Researcher: We have two sequences, each numbered from 1 straight along the chain shown. The first is the target, a bacterial HIT domain-containing protein: MTCIFCQILARELPGEILYEDEDLGVIRDVNPEAPVHLLIIPKRHFDSMNSLDEKTAQIAAKMFLAAKKMAEAHGIQSGYKVLINNGMGAGQQVRHLHMHLMGGWERRQGRR
The second is the starting nanobody, our first parent: EVQLVESGGGLVQAGGSLRLSCVASGITVSKSLLAWYRQPPGNERDWVATIYRESIDYADSVKGRFTVSRDNAKNTLYLQMNSLEPEDTATYYCWDYNSDIWGQGTLVTVSS

In silico complex, binder last:
Amino acid sequence: MTCIFCQILARELPGEILYEDEDLGVIRDVNPEAPVHLLIIPKRHFDSMNSLDEKTAQIAAKMFLAAKKMAEAHGIQSGYKVLINNGMGAGQQVRHLHMHLMGGWERRQGRR
Amino acid sequence: EVQLVESGGGLVQAGGSLRLSCVASGITVSKSLLAWYRQPPGNERDWVATIYRESIDYADSVKGRFTVSRDNAKNTLYLQMNSLEPEDTATYYCWDYNSDIWGQGTLVTVSS
Repeated sequence: MTCIFCQILARELPGEILYEDEDLGVIRDVNPEAPVHLLIIPKRHFDSMNSLDEKTAQIAAKMFLAAKKMAEAHGIQSGYKVLINNGMGAGQQVRHLHMHLMGGWERRQGRR
Repeated sequence: EVQLVESGGGLVQAGGSLRLSCVASGITVSKSLLAWYRQPPGNERDWVATIYRESIDYADSVKGRFTVSRDNAKNTLYLQMNSLEPEDTATYYCWDYNSDIWGQGTLVTVSS
């Protein structure tokens, strides 16, 4: 088993898990491109979106809901981006489906 | 049914300290993703801090002054607020990620 995301979510490798339920885990991106940069990762291994079918596609809905709720949990609900790099040609670096959640470029201060 | 009840708010002079409590029922605090928010008078709710297991994140405006903790035996989430400033004046709420339930809030007024 060589998938780093599978190993982190199974606690076989060290990694801070910011949230998990029975379907998903959430971790920080080790090379953040935004003040808040999280990865939303299905616990079941899919290489990419190309591995989804009609029986498994419901995981995408759970990932979108998790992105919305994690944005609230990290104070970026007023503005965030979600991104999936699908395939090596689009910059996917780990062959395990994951969604980037990014925001916080102008996170609210307590004085507005 | 999930219920969150905040308490511990009050009037305090600038530079002072307060500890807020959020007593939970219907969830287990030690296994939940919970957050503190605050709403200054006439303003939108601002994220303050989030806790999940050993992971704690703080808004920049409160880092070093506020500390989140919990007491699992009392099923209670705490917010220790030190070095309070007038700009910390707000109604403080706790929020549960899974249920999307908010408490009713507790008012903190910081006078100069």
What does the binding site look like?

Modeller: It is a mixed surface on the target. Leu18, Tyr19, Met70 and Ala73 offer apolar contact, while Glu16, Glu20 and Glu72 bring negative charge, and Arg11, Arg28, Lys69, Arg107 and Arg108 positive charge. His74 and Gly75 lie beside Ala73. Everything said here, structures and outcomes alike, is expected from a prediction model, not measured, and may not reflect real binding.

Researcher: Trial 1 makes two replacements in the binder: leucine 33 to isoleucine in CDR1 and serine 55 to proline in CDR2. What happens?

Modeller: The pair is strongly disfavored by the calculation, so the parent stays. In the parent, Leu33 rests against target Tyr19, Met70 and Ala73, and Ser55 hydrogen-bonds to Glu16. With both changed, the model finds no reliable placement. Proline has no hydroxyl to replace serine's, which may contribute, but the two effects can't be separated.

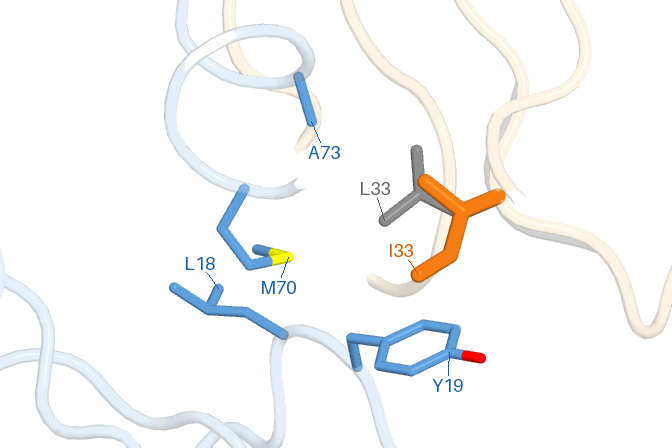
Leucine 33 to isoleucine, laid onto the parent's pose, near target Leu18, Tyr19, Met70 and Ala73; old side chain gray, new one orange, target residues blue. Each close-up shows one of several predicted models, with close polar atoms joined by dashes; a bond that most other predictions lack is treated as absent in the text.

Researcher: Trial 2 returns to the same parent and changes two CDR2 residues: tyrosine 52 to phenylalanine and glutamate 54 to glycine.

Modeller: The modelled interface deteriorates sharply, and the parent is kept. Tyr52 lies against target Leu18 and Tyr19, while Glu54 has no steady contact. Phenylalanine keeps the ring and loses only the hydroxyl, so the contacts don't explain so large a drop. Nor can it be assigned to either replacement.

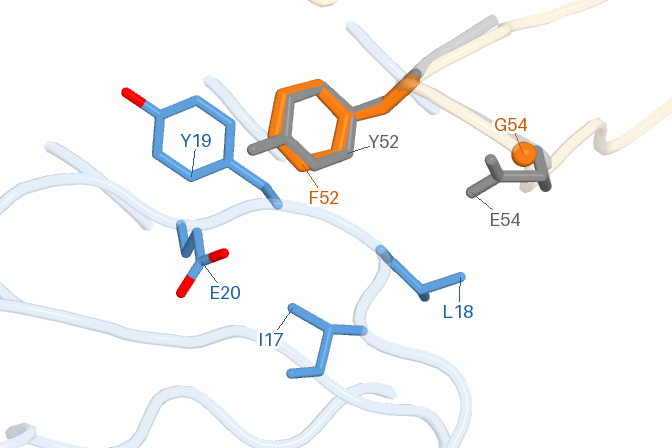
Tyrosine 52 to phenylalanine and glutamate 54 to glycine, near target Ile17, Leu18, Tyr19 and Glu20.

Researcher: Trial 3 changes position 52 alone: tyrosine 52 to asparagine.

Modeller: Predicted affinity decreases greatly, so this one isn't carried forward either. The pose over Leu18 and Tyr19 is no longer dependable. A likely reason is that asparagine is small and polar, with no aromatic ring to cover those two target residues.

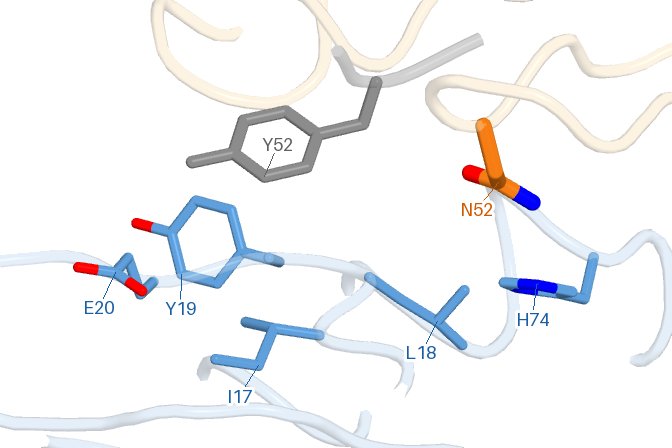
Tyrosine 52 to asparagine, near target Ile17, Leu18, Tyr19, Glu20 and His74.

Researcher: Trial 4 pairs alanine 59 to glutamine, in CDR2, with tryptophan 95 to arginine, in CDR3.

Modeller: This pair is favored by the calculation and becomes the new parent. Trp95 sat against target Glu72 and Ala73; Arg95 instead forms a salt bridge with Glu72, a sensible match of opposite charges. Residue 59 has no steady contact before or after.

The pose also shifts. Leu33 now reaches Lys69, Ser55 touches Leu18, and Tyr97 hydrogen-bonds to the backbone of Glu72. In exchange, Tyr37 loses its hydrogen bond to Gln77, Asp57 its salt bridge with Arg28, and Tyr97 its contact with Tyr19. The trial doesn't isolate arginine's share of the gain.

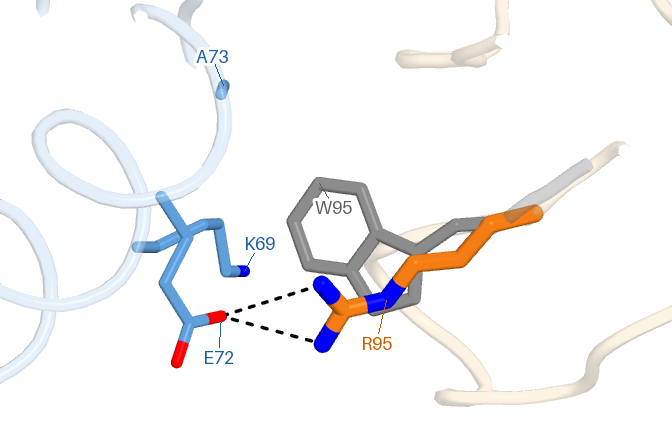
Tryptophan 95 to arginine, near target Lys69, Glu72 and Ala73.

Researcher: Trial 5 tests that position by itself on the new parent: arginine 95 to glutamate.

Modeller: The modelled interaction gets much weaker, and the parent with Arg95 remains. The salt bridge to target Glu72 can't form, and no trustworthy pose replaces it. Glutamate probably puts one negative charge near another.

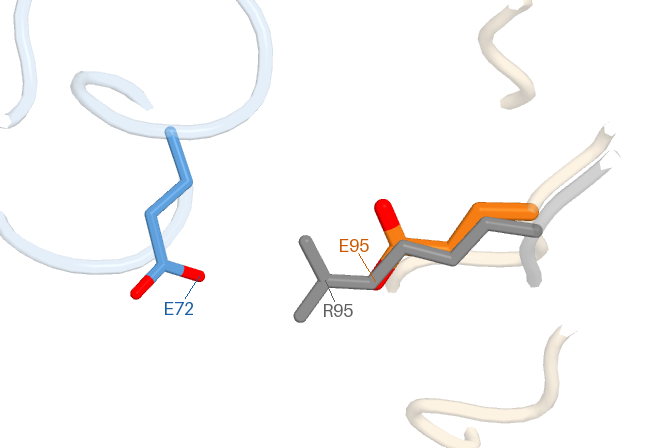
Arginine 95 to glutamate, near target Glu72.

Researcher: Trial 6 combines tyrosine 52 to phenylalanine with arginine 95 to leucine.

Modeller: The combination is heavily disfavored, leaving the parent unchanged. Phe52 still touches target Leu18 but trades Tyr19 for Glu16, and Leu95 makes no steady contact where Arg95 had its salt bridge to Glu72.

As the pose shifts, Leu33 gains Leu18 but loses Tyr19 and Lys69. Tyr37 picks up a hydrogen bond and packing with Glu72, while Trp47 loses its hydrogen bond to the backbone of Ala73. Uncharged leucine can't pair with Glu72, which may account for part of the loss.

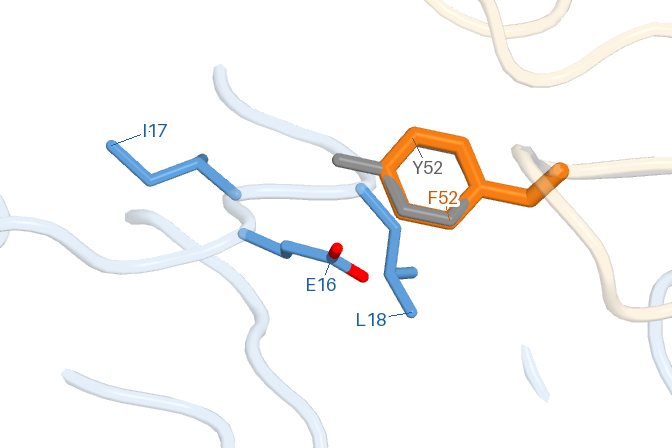
Tyrosine 52 to phenylalanine, with the old binder laid onto the new pose, near target Glu16, Ile17 and Leu18.

Researcher: Trial 7 makes serine 55 to leucine and arginine 95 to tyrosine together.

Modeller: Predicted affinity falls a long way; the parent holds. Ser55 hydrogen-bonds to target Glu16 and touches Leu18, and Arg95 pairs with Glu72. Neither new side chain can replace its predecessor's polar link in kind: leucine can't hydrogen-bond, and tyrosine carries no positive charge. The model settles on no pose, so each one's share is unknown.

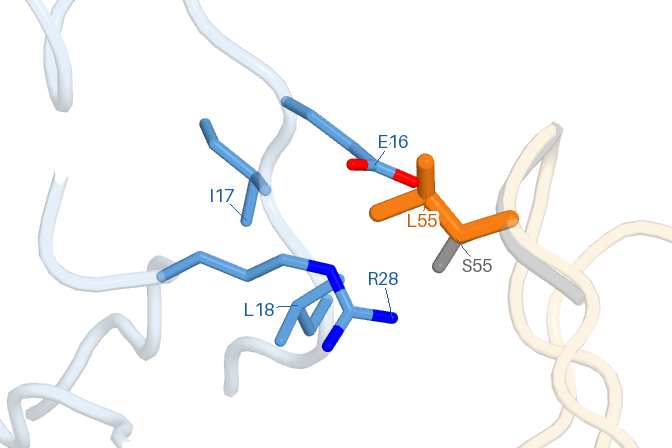
Serine 55 to leucine, laid onto the parent's pose, near target Glu16, Ile17, Leu18 and Arg28.

Researcher: Trial 8 has three replacements: tyrosine 52 to threonine, serine 55 to glutamate and arginine 95 to glycine.

Modeller: The modelled interface worsens severely, and the parent is retained. Three established contacts are at stake: Tyr52 on target Leu18 and Tyr19, Ser55 with Glu16, and Arg95 with Glu72. The new set removes an aromatic ring, places a negative charge near Glu16 and takes away a positive one near Glu72. Any of these could hurt; the trial can't rank them.

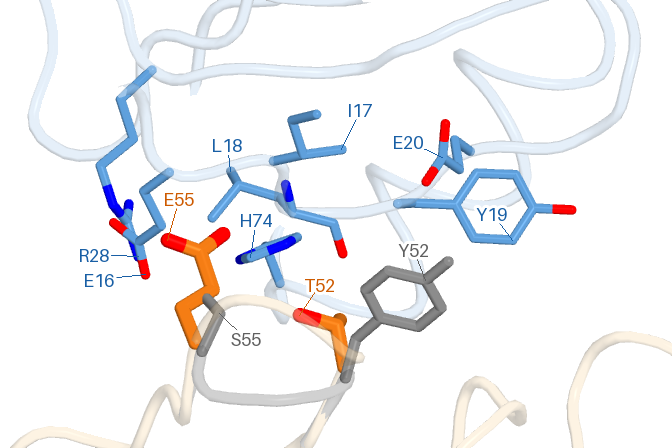
Tyrosine 52 to threonine and serine 55 to glutamate, laid onto the parent's pose, near target Glu16, Ile17, Leu18, Tyr19, Glu20, Arg28 and His74.

Researcher: Trial 9 joins leucine 33 to asparagine with arginine 95 to tyrosine.

Modeller: This is strongly disfavored too, with the parent still in place. Leu33 now lies against target Tyr19, Lys69 and Ala73, and polar asparagine probably suits the apolar part of that patch poorly. Tyr95 again lacks the charge to pair with Glu72. No firm pose emerges, and the blame stays shared.

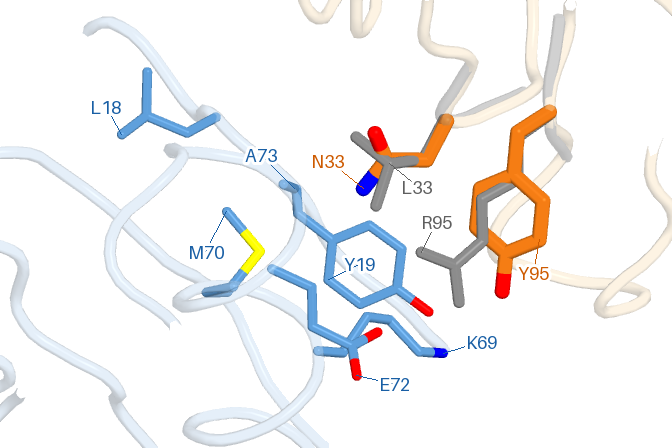
Leucine 33 to asparagine and arginine 95 to tyrosine, laid onto the parent's pose, near target Leu18, Tyr19, Lys69, Met70, Glu72 and Ala73.

Researcher: Trial 10 is a single replacement, tyrosine 52 to methionine.

Modeller: The modelled interaction weakens greatly, and the parent goes on unchanged. Methionine is apolar and fairly large, yet the placement against target Leu18 and Tyr19 is lost. Since asparagine also fails here alone, the aromatic ring itself may matter, beyond simple greasiness.

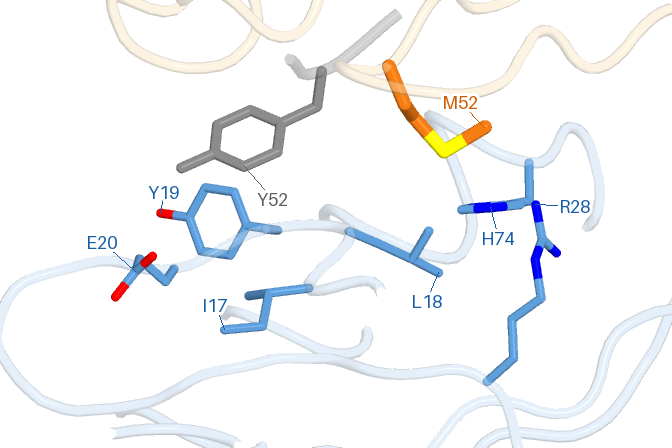
Tyrosine 52 to methionine, near target Ile17, Leu18, Tyr19, Glu20, Arg28 and His74.

Researcher: Trial 11 changes only CDR1: leucine 33 to proline.

Modeller: Predicted affinity drops steeply, so the parent keeps Leu33. Its contacts with target Tyr19, Lys69 and Ala73 have no dependable successor. Proline is smaller and more rigid than leucine, which may spoil the fit.

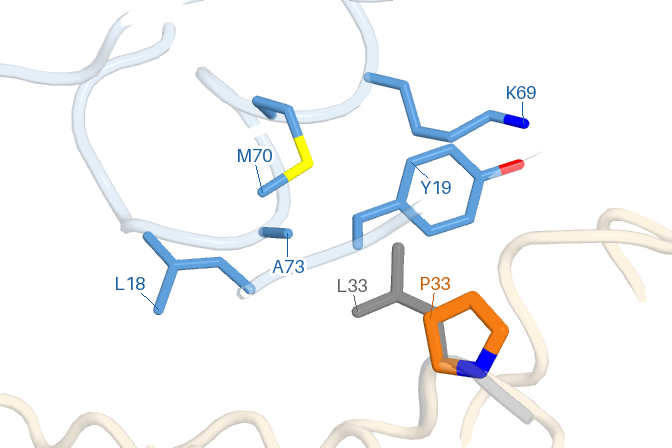
Leucine 33 to proline, laid onto the parent's pose, near target Leu18, Tyr19, Lys69, Met70 and Ala73.

Researcher: Trial 12 replaces three residues: threonine 50 to leucine and serine 55 to tryptophan in CDR2, and tyrosine 97 to isoleucine in CDR3.

Modeller: The calculation disfavors the trio by a wide margin; the parent stands. Thr50 hydrogen-bonds to the backbone of target Ala73, Ser55 to Glu16, and Tyr97 to the backbone of Glu72 while lying over Lys69, Glu72 and Ala73. Leucine and isoleucine can't make side-chain hydrogen bonds, and tryptophan is far bulkier than serine. With no clear pose, the contributions can't be divided.

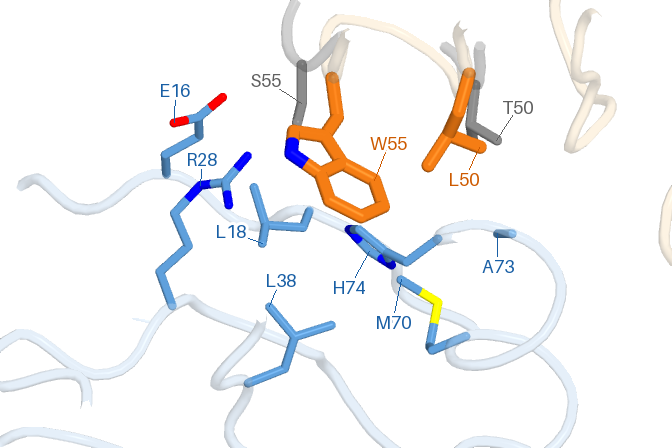
Threonine 50 to leucine and serine 55 to tryptophan, near target Glu16, Leu18, Arg28, Leu38, Met70, Ala73 and His74.

Researcher: Trial 13 changes aspartate 57 to serine, in CDR2.

Modeller: The modelled interface is essentially unchanged, and the replacement isn't carried forward. Asp57 hydrogen-bonds to target His74 and forms a salt bridge with Arg107; Ser57 hydrogen-bonds to His74 and Arg28. The new hydrogen bond may offset the lost charge pairing.

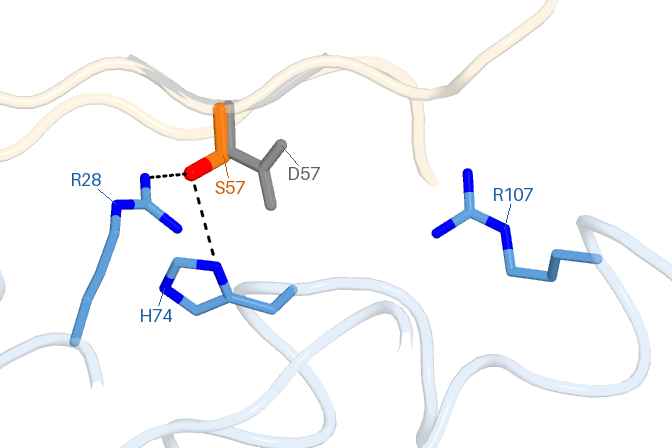
Aspartate 57 to serine, near target Arg28, His74 and Arg107.

Researcher: Trial 14 goes back to CDR1 with leucine 33 to aspartate.

Modeller: The modelled interaction suffers badly, and the parent remains. Aspartate is charged where leucine meets Tyr19 and Ala73 of the target. Lys69 is nearby, but any attraction to it evidently doesn't rescue the pose, perhaps because the charge sits poorly on the apolar surface.

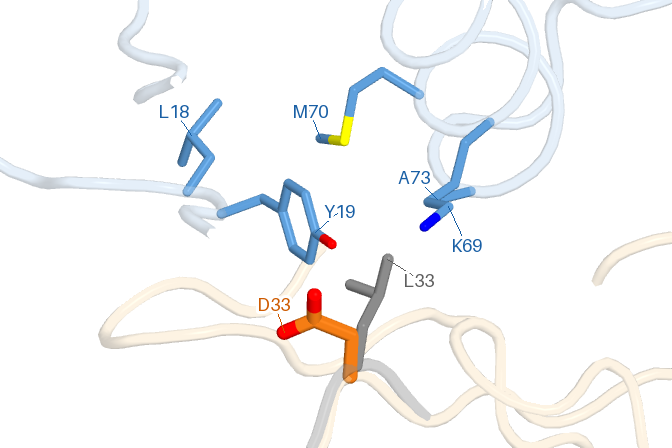
Leucine 33 to aspartate, laid onto the parent's pose, near target Leu18, Tyr19, Lys69, Met70 and Ala73.

Researcher: Trial 15 is a single CDR3 replacement, tyrosine 97 to phenylalanine.

Modeller: Predicted affinity increases, making this the new parent. Phe97 keeps the contacts with target Lys69, Glu72 and Ala73 but gives up the hydrogen bond to the backbone of Glu72. Elsewhere, Asp57 gains a salt bridge with Arg28 and loses its hydrogen bond to His74, and Asn98 loses one to Lys69. The ring seems to matter more here than the hydroxyl.

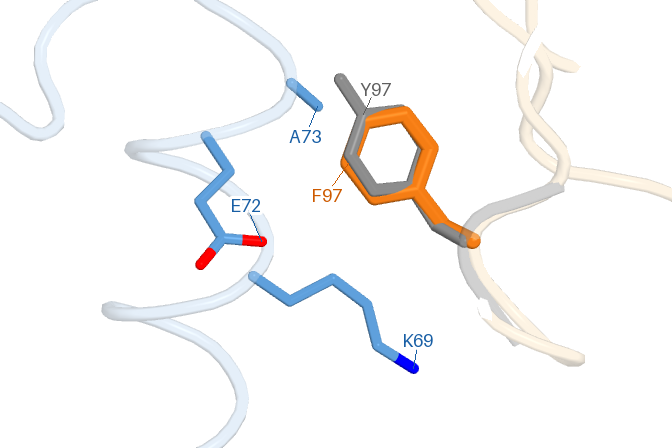
Tyrosine 97 to phenylalanine, near target Lys69, Glu72 and Ala73.

Researcher: Trial 16 groups serine 32 to threonine in CDR1 with isoleucine 56 to threonine and aspartate 57 to serine in CDR2.

Modeller: The modelled interface improves, and all three replacements enter the new parent. Residue 32 has no steady contact either way. Ile56 only grazed target Glu16 and Arg28, whereas the backbone of Thr56 hydrogen-bonds to Arg28. Ser57 exchanges a salt bridge with Arg28 for hydrogen bonds to Arg28 and His74, and Ser55 gains one to the backbone of Ile17. Serine 57 alone was neutral on an earlier parent, so the gain may need its companions, but none can be credited.

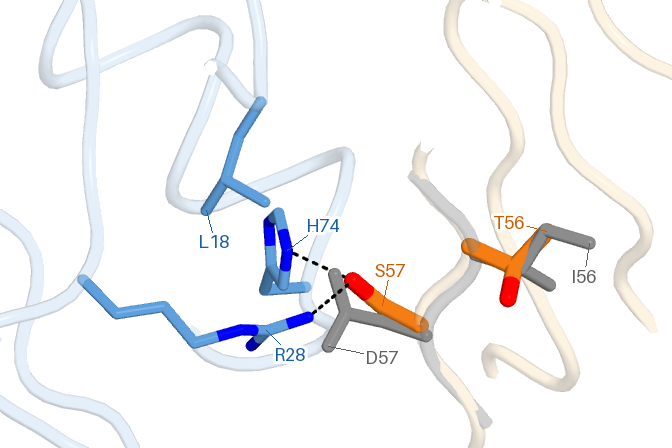
Isoleucine 56 to threonine and aspartate 57 to serine, near target Leu18, Arg28 and His74.

Researcher: Trial 17 pairs leucine 33 to isoleucine with serine 55 to threonine.

Modeller: The pair is strongly disfavored, and the parent is kept. Ile33 still meets target Tyr19 but loses Lys69. Thr55 retains Leu18 and the backbone of Ile17, yet its hydrogen bond to Glu16 disappears, as does Tyr52's contact with Glu20. These losses look modest beside the predicted drop, so the contacts explain it only partly.

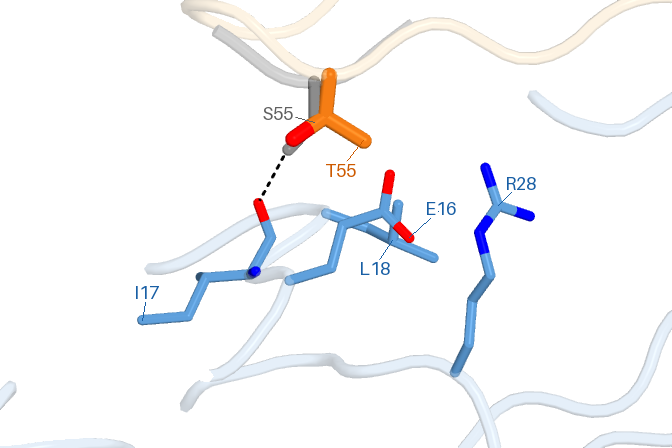
Serine 55 to threonine, near target Glu16, Ile17, Leu18 and Arg28.

Researcher: Trial 18 puts a charge in CDR2: serine 57 to lysine.

Modeller: The modelled interface deteriorates markedly, leaving Ser57 in the parent. Lys57 touches target His74 but sits near Arg28, where like charges probably repel, and both of serine's hydrogen bonds go. Tyr52 also loses its contacts with Glu20, and Ser55 its hydrogen bond to the backbone of Ile17.

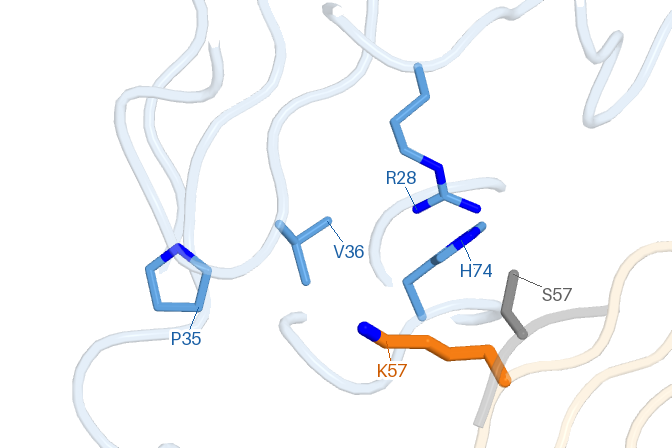
Serine 57 to lysine, near target Arg28, Pro35, Val36 and His74.

Researcher: Trial 19 makes leucine 33 to serine and tyrosine 52 to serine together.

Modeller: Predicted affinity decreases greatly, and the parent is unchanged. Leu33 lies on target Tyr19 and Lys69; Tyr52 covers Leu18, Tyr19 and Glu20. Serine is much smaller than either, so apolar contact is probably lost at both places, and no credible pose remains.

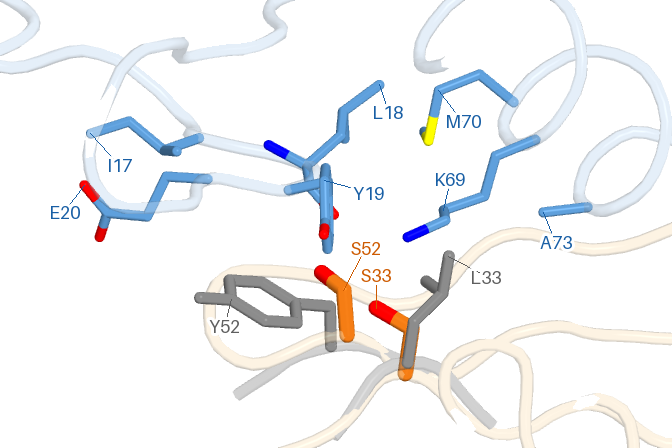
Leucine 33 to serine and tyrosine 52 to serine, laid onto the parent's pose, near target Ile17, Leu18, Tyr19, Glu20, Lys69, Met70 and Ala73.

Researcher: Which design ends up best, and what does it carry?

Modeller: The parent from trial 16 does. It has Thr32, Thr56, Ser57, Gln59, Arg95 and Phe97, and is predicted to be far better than the start, though confidence in its interface is only moderate. The full sequence is: EVQLVESGGGLVQAGGSLRLSCVASGITVSKTLLAWYRQPPGNERDWVATIYRESTSYQDSVKGRFTVSRDNAKNTLYLQMNSLEPEDTATYYCRDFNSDIWGQGTLVTVSS

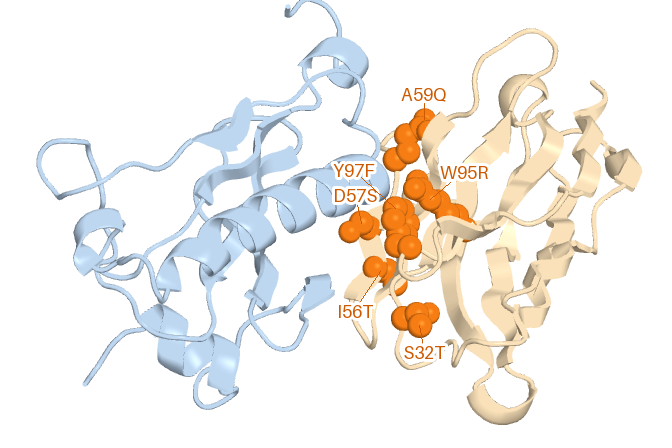
The whole final complex, target pale blue and binder pale orange, with the side chains that differ from the start as orange spheres.

Researcher: What does this target want from a binder?

Modeller: The predictions favor an apolar and aromatic core with matched polar contacts around it. At 33, leucine is best kept against target Tyr19 and Lys69: proline and aspartate fail alone, and isoleucine, asparagine and serine fail in company. At 52, tyrosine is favored over Leu18, Tyr19 and Glu20. Asparagine and methionine fail alone; phenylalanine, threonine and serine appear only in failing combinations, so the hydroxyl's value is unsettled.

Position 95 favors a positive charge facing Glu72. Glutamate there is clearly disfavored, while leucine, tyrosine and glycine are tested only alongside other changes. At 97, an aromatic ring over Lys69, Glu72 and Ala73 suits best, with phenylalanine preferred to tyrosine; isoleucine is never tested alone.

Position 57 wants a small polar or negative residue near Arg28 and His74, not lysine. Serine 55, hydrogen-bonded to Glu16, looks worth keeping, but every replacement there comes with others, so that lesson is tentative. So is the case for Thr50, which hydrogen-bonds to the backbone of Ala73. Tyr37 and Trp47 also hydrogen-bond to the target's backbone, at Glu72 and Ala73, but are never varied.

What to avoid, on these predictions, is negative charge facing Glu72, positive charge beside Arg28, and polar or undersized side chains where Leu33 and Tyr52 cover the apolar patch.